Client: A lone tyrosine stands out on this site, among strands and loops rich in glycine and serine. The target is a DUF3060 domain-containing protein from Pseudomonadaceae.

Target sequence: MPKFPLAGALLALTLAPLAQAEPVSIDGVGLTRDVPCQGQDVAITGSANHIRLTGTCGAVTVYGSEHQVSLEQGGALSVSGIQNQVTAGRVERLEVDTAKNRVQAALEGRAPNHAQLAVSGADHNLELVFKGPAVVNLSGADNQLRWSGSEPLMTVQGVDNRIERQP

Starting binder, an 85-residue minibinder: DDDDDLEEIFEIFRMMFREAADENPDNPREGMKELHKAFKGMQRQIEEDRDEFSDEELKKLYKTLIEEFAEFHDEFERLMAKMQQ

Folding the sequences together gives this model.
Amino acid sequence: MPKFPLAGALLALTLAPLAQAEPVSIDGVGLTRDVPCQGQDVAITGSANHIRLTGTCGAVTVYGSEHQVSLEQGGALSVSGIQNQVTAGRVERLEVDTAKNRVQAALEGRAPNHAQLAVSGADHNLELVFKGPAVVNLSGADNQLRWSGSEPLMTVQGVDNRIERQP
Amino acid sequence: DDDDDLEEIFEIFRMMFREAADENPDNPREGMKELHKAFKGMQRQIEEDRDEFSDEELKKLYKTLIEEFAEFHDEFERLMAKMQQ
């Protein structure tokens, strides 16, 4: 019998939780907001909101119309709706759908995962830099993708989509 | 005949967006998310049936889908603005 059994393994201190803060929801029309991210997810809904996200966000979703959104870094960025304008310094995944969205971003996967781009809908204008391996799935009508950096694996469907490599 | 087929599809678009909007009639945040989900579902169907449409018809389908989406989105935008007062 060991003589030291009773010293306190009593602390049920759990491993520190993941460093995720509470999600941020911005719901409105014509709001202006600055959000310093420290890993939290951000959801923007409505129309004509002007949102500046600094730091490193988790998943960022933009739902609605005529939003102007900037973010420095994030995991996944989803832009849904009409005539949104979004710039992102670096994200791991980008999804753009519905119509007439303008997005400028750098895409960089997190090894061993490739960066991902999914485009659907119509009349989007995307200017992207691929910083490493990436997979692109583009469908819809009259979309324009201008890209530079690493050449992605592309699947293109639909009609009158234009894809142009930049120097 | 082709016009009749497209008209039936356009009516389906309106019905699907109406159904999505009615899921959360007083919650603009969730309503807009449901409209987006409906749009993605209908676009996937269009692309799965791509071979049944000419290029011109495909463009008309996307144009109408976007116009119908915008009408329902405008309804939620107005509700959201009213709630902000």

How do they meet?

Consultant: The binder's second and third helices lie across the site, with its Lys33 and His36 against that tyrosine, target Tyr63. All structures and binding effects here are computed predictions, not laboratory measurements.

Client: What does the first trial, H73P, do?

Consultant: It is predicted to impair binding. In helix 3, His73 rests against target Gly64, whereas proline only grazes target Ser65. Proline also lacks the backbone NH that a helix uses for hydrogen bonding, which may contribute.

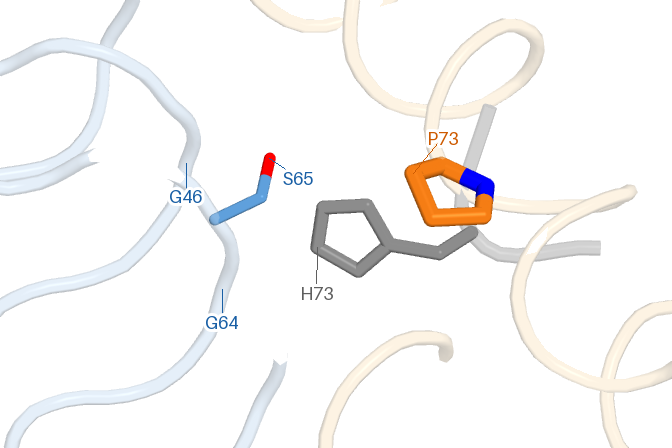
H73P near target Gly64 and Ser65, with the old side chain gray, the new one orange and target residues blue. In every panel, a dashed line is a polar contact in that particular model; the discussion ignores those that don't recur across predictions.

Client: And P28A, in helix 2?

Consultant: A large predicted loss. Neither residue makes steady target contact, but the pose shifts and binder Met32 leaves target Thr45 and Gly46. Proline may help set the helix's position.

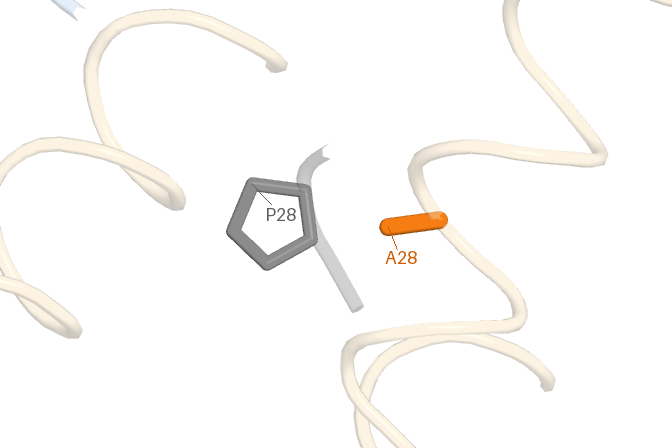
P28A, with the old binder laid onto the new pose and no target residue close enough to draw.

Client: What about M80L?

Consultant: The ranking hardly moves. This helix 3 methionine covers target Asp27, Gly28, Val29, Thr45 and Gly46. Leucine keeps the first three, apparently enough.

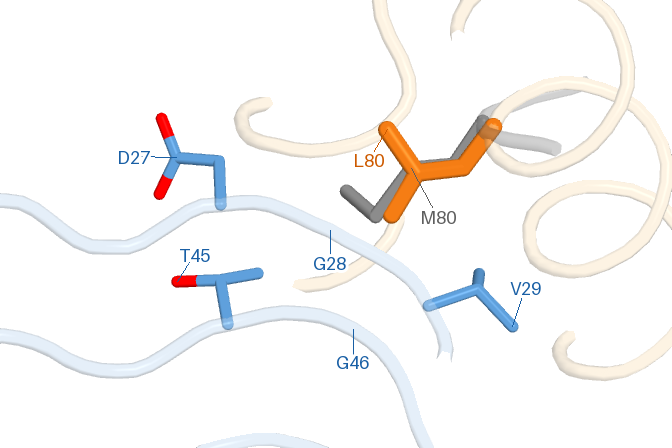
M80L beside target Asp27, Gly28, Val29, Thr45 and Gly46.

Client: How does I66V fare?

Consultant: About level. Valine is one carbon smaller but still meets target Ala99 from helix 3.

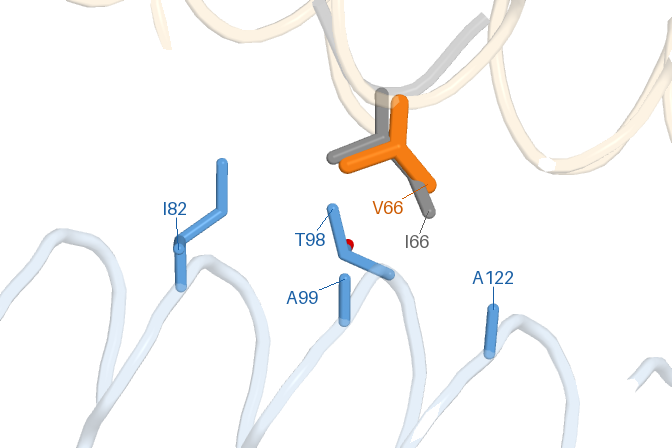
I66V near target Ile82, Thr98, Ala99 and Ala122.

Client: And F39V+K40P+K59R together?

Consultant: That ranks lower. Binder residue 39 trades target Thr98 for Asp97. Proline at 40 removes a salt bridge to target Glu95 and may distort helix 2. Arg59 keeps the bridge to target Asp160 but loses the one to Asp142. Any of these could be responsible.

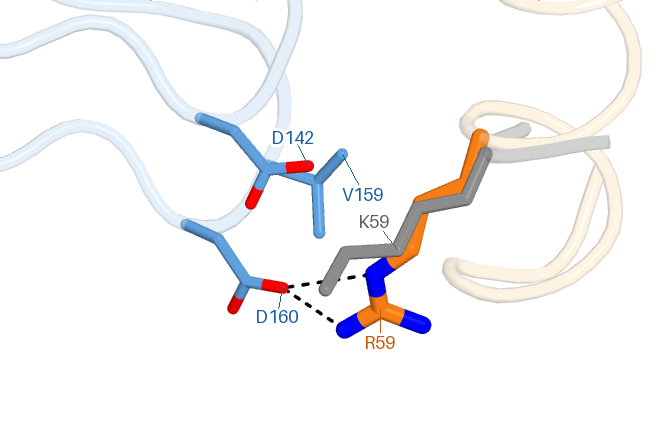
K59R near target Asp142, Val159 and Asp160.

Client: What happens with K33D?

Consultant: Predicted binding is essentially unchanged. Lysine lies against target Tyr63, which the shorter aspartate scarcely reaches. Binder Lys40 gains a salt bridge to target Asp97, possibly compensating.

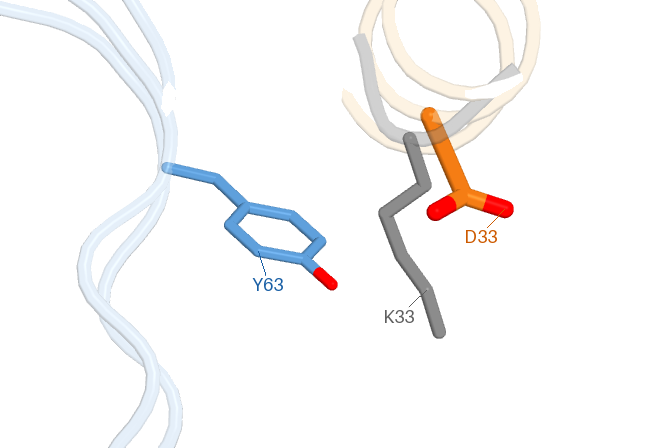
K33D beside target Tyr63.

Client: What does E47M do?

Consultant: It gives a predicted gain and becomes the current lead. In helix 2, glutamate touches target Ser139, and methionine adds Gly158. A flexible, uncharged chain may suit this patch of small residues better. The gain comes even though binder His36 loses its hydrogen bonds to target Ser80 and Asp97.

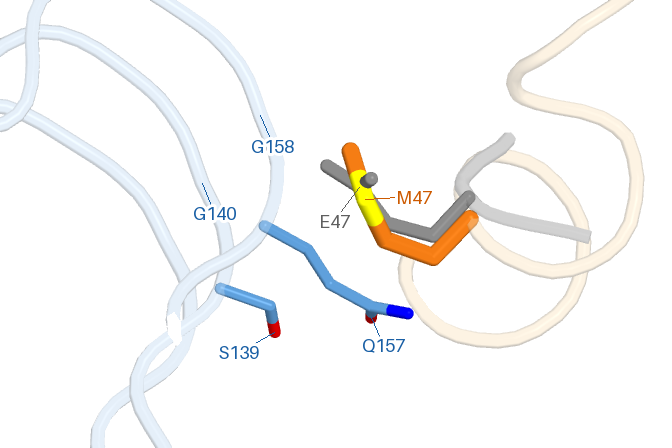
E47M near target Ser139, Gly140, Gln157 and Gly158.

Client: On that lead, how about H36I+Q43D+R50I?

Consultant: It ranks far lower, and no reliable binding arrangement emerges. In the lead, His36 sits against target Tyr63 and Ser80, while Gln43 and Arg50 only brush the surface. Replacing a flat ring with a branched chain could matter, but these helix 2 edits cannot be separated.

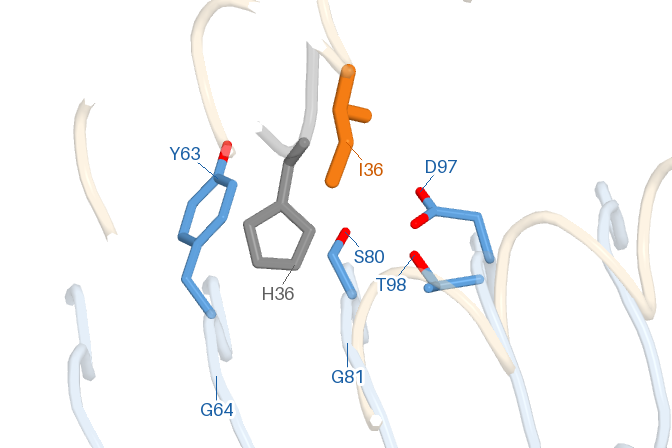
H36I, with the variant laid onto the earlier design's pose, near target Tyr63, Ser80 and Asp97.

Client: And Y62M?

Consultant: The predicted loss is large. From helix 3, tyrosine spans target Gly121, Ala122, Gly140 and Ala141, while methionine keeps only Gly121. Such small residues leave the backbone exposed, and a broad ring probably covers it better.

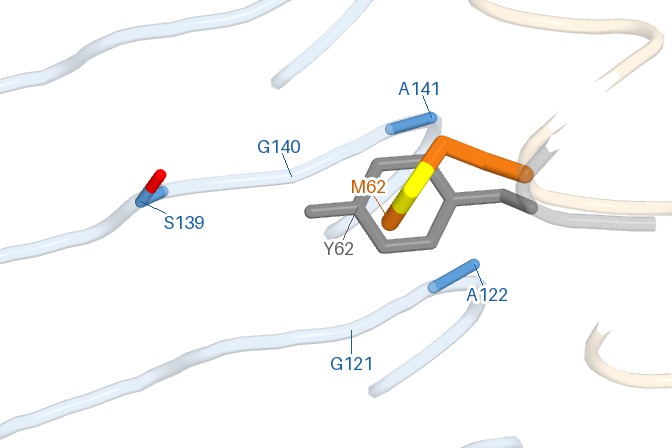
Y62M against target Gly121, Ala122, Gly140 and Ala141.

Client: Where does Q43M+L58A+A70G land?

Consultant: Below the current lead. Met43 settles against target Gly121, but shortening Leu58 in helix 3 gives up target Gly158 and most of the contact with Val159. Residue 70 skims target Ile82 either way, though glycine may loosen the helix.

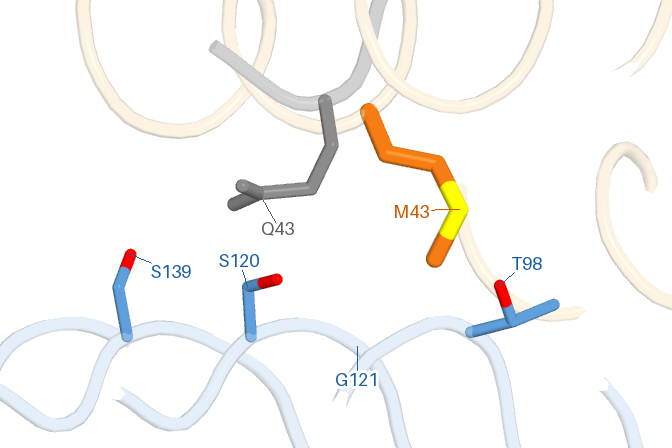
Q43M near target Thr98, Ser120, Gly121 and Ser139.

Client: What about E77L, in helix 3?

Consultant: No appreciable change is predicted. Glutamate touches target Ser47 and hydrogen-bonds to Ser65. Leucine exchanges that bond for contact with target Gly46.

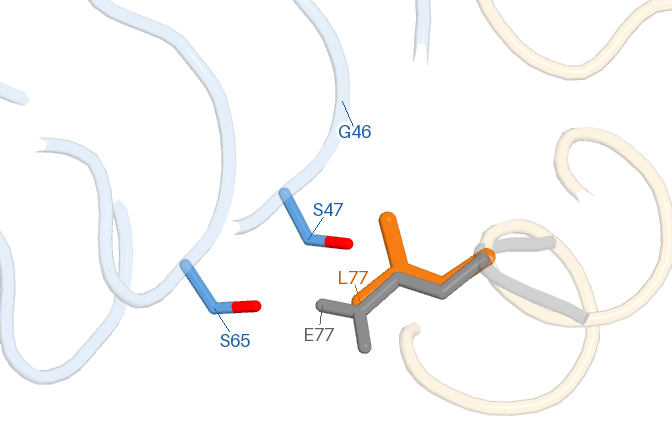
E77L near target Gly46, Ser47 and Ser65.

Client: And E77A?

Consultant: Also level with the lead. Alanine loses the hydrogen bond and only grazes target Val29 and Ser47, suggesting that this position contributes little. Glu77 stays.

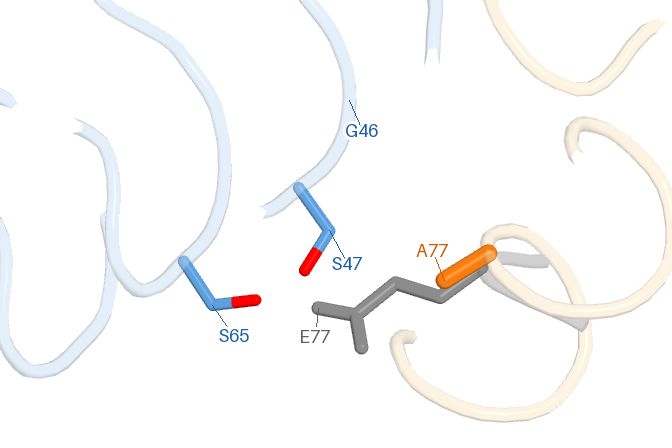
E77A near target Gly46, Ser47 and Ser65.

Client: How does R29L+K33N+L58A compare?

Consultant: It is predicted to impair binding sharply. In helix 2, Leu29 still touches target Asp27 and Thr45 but cannot form arginine's salt bridge to Asp27. Asn33 stays on target Tyr63, and Ala58 again nearly lets go of target Val159. The trial does not isolate a cause.

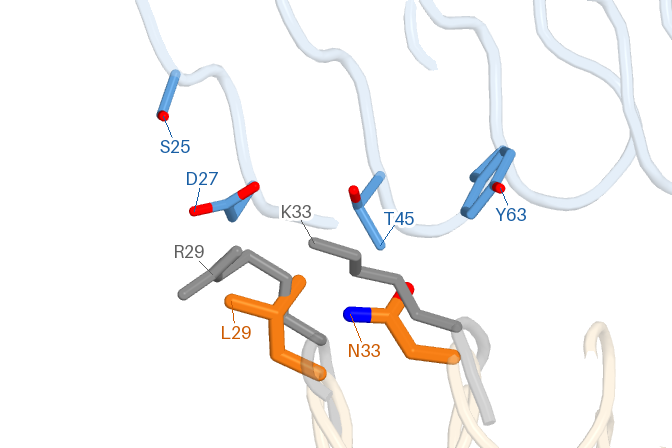
R29L+K33N near target Ser25, Asp27, Thr45 and Tyr63.

Client: What about K33I+H73L+A81Y?

Consultant: This ranks higher and becomes the current lead, keeping Met47. The partners stay the same: binder residue 33 meets target Tyr63, 73 meets Gly64, and 81, in helix 3, meets Val29. Greater nonpolar coverage could explain the gain, but the contacts do not show it, and no edit earns individual credit.

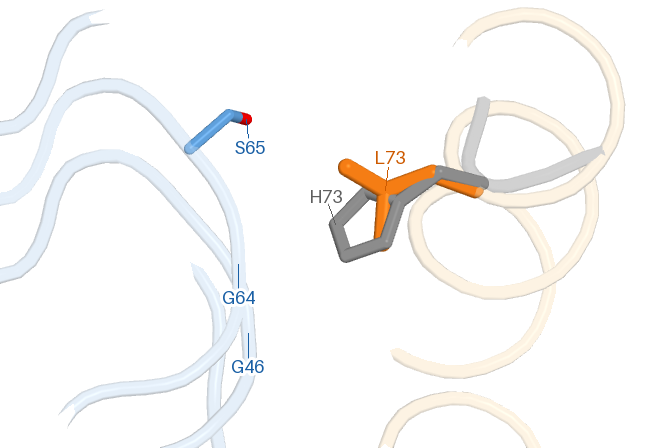
H73L near target Gly46, Gly64 and Ser65.

Client: From there, R29Q+H36F+L58A?

Consultant: A large predicted loss. Gln29 replaces the salt bridge to target Asp27 with a hydrogen bond. Phe36 adds target Gly64 and Gly81 to histidine's contacts, while binder Leu73 loses Gly64. Ala58 once more retreats from target Gly158 and Val159, as in two earlier losing combinations.

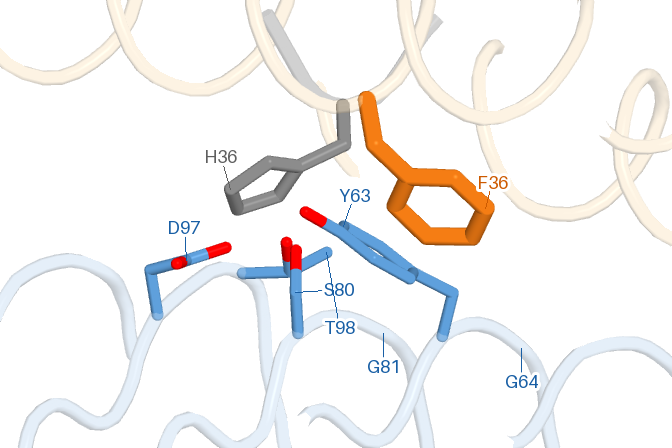
H36F near target Tyr63, Gly64, Ser80 and Gly81.

Client: And D5F+F10V+R29A?

Consultant: It ranks about the same. Positions 5 and 10, in helix 1, have no lasting target contact before or after. Ala29 touches target Asp27 without a salt bridge, so that bridge appears dispensable, at least in this combination.

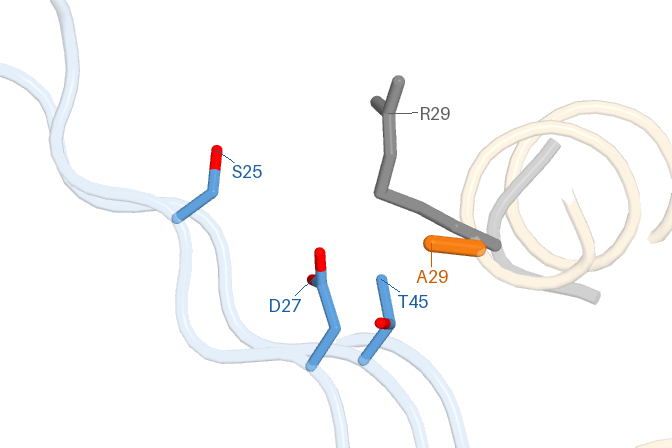
R29A near target Ser25, Asp27 and Thr45.

Client: What does L58N do?

Consultant: It ranks far lower. Leucine lies against target Gly158 and Val159, whereas polar asparagine holds no steady contact. This single edit suggests that the loop needs a sizeable hydrophobic partner, which also fits the losses in every trial containing L58A.

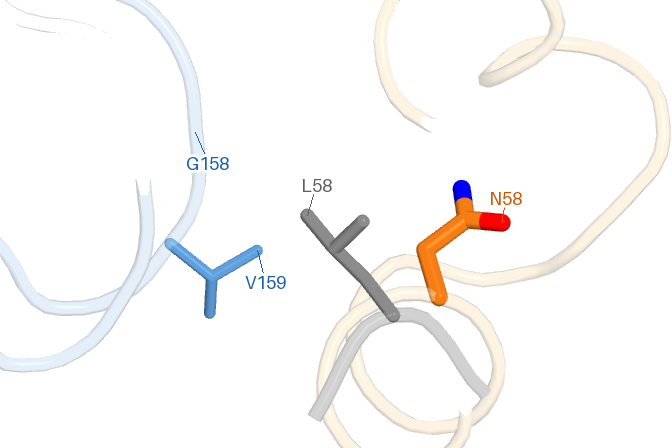
L58N near target Gly158 and Val159.

Client: Which design is best overall?

Consultant: The one carrying K33I+E47M+H73L+A81Y. It ranks far higher than the start, and its interface is confidently predicted.

Final sequence: DDDDDLEEIFEIFRMMFREAADENPDNPREGMIELHKAFKGMQRQIMEDRDEFSDEELKKLYKTLIEEFAEFLDEFERLMYKMQQ

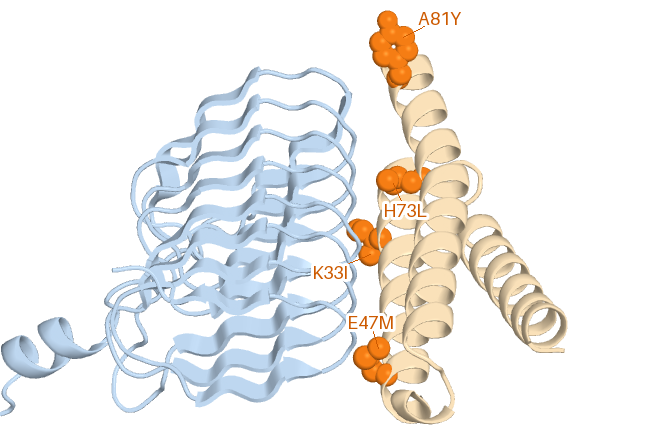
The final complex, with the target pale blue, the binder pale orange and side chains that differ from the start as orange spheres.

Client: So what does this target want from a binder?

Consultant: The predictions favor broad, largely nonpolar coverage of its small residues. The clearest cases are an aromatic ring at binder position 62, over target Gly121, Ala122, Gly140 and Ala141; leucine at 58, against target Gly158 and Val159; and methionine at 47, beside target Ser139. Binder Ile33, Leu73 and Tyr81 are favored as a group.

The best design also keeps His36 against target Tyr63, and Lys40 and Lys59 paired with target acids, though none of these is varied alone. Binder positions 66, 77 and 80 tolerate the replacements tried, and the salt bridge from Arg29 seems optional.

The predictions argue against shrinking residue 58 or making it polar, removing the ring at 62, placing proline within the contacting helices, and replacing binder Pro28, which appears to matter without steadily touching the target.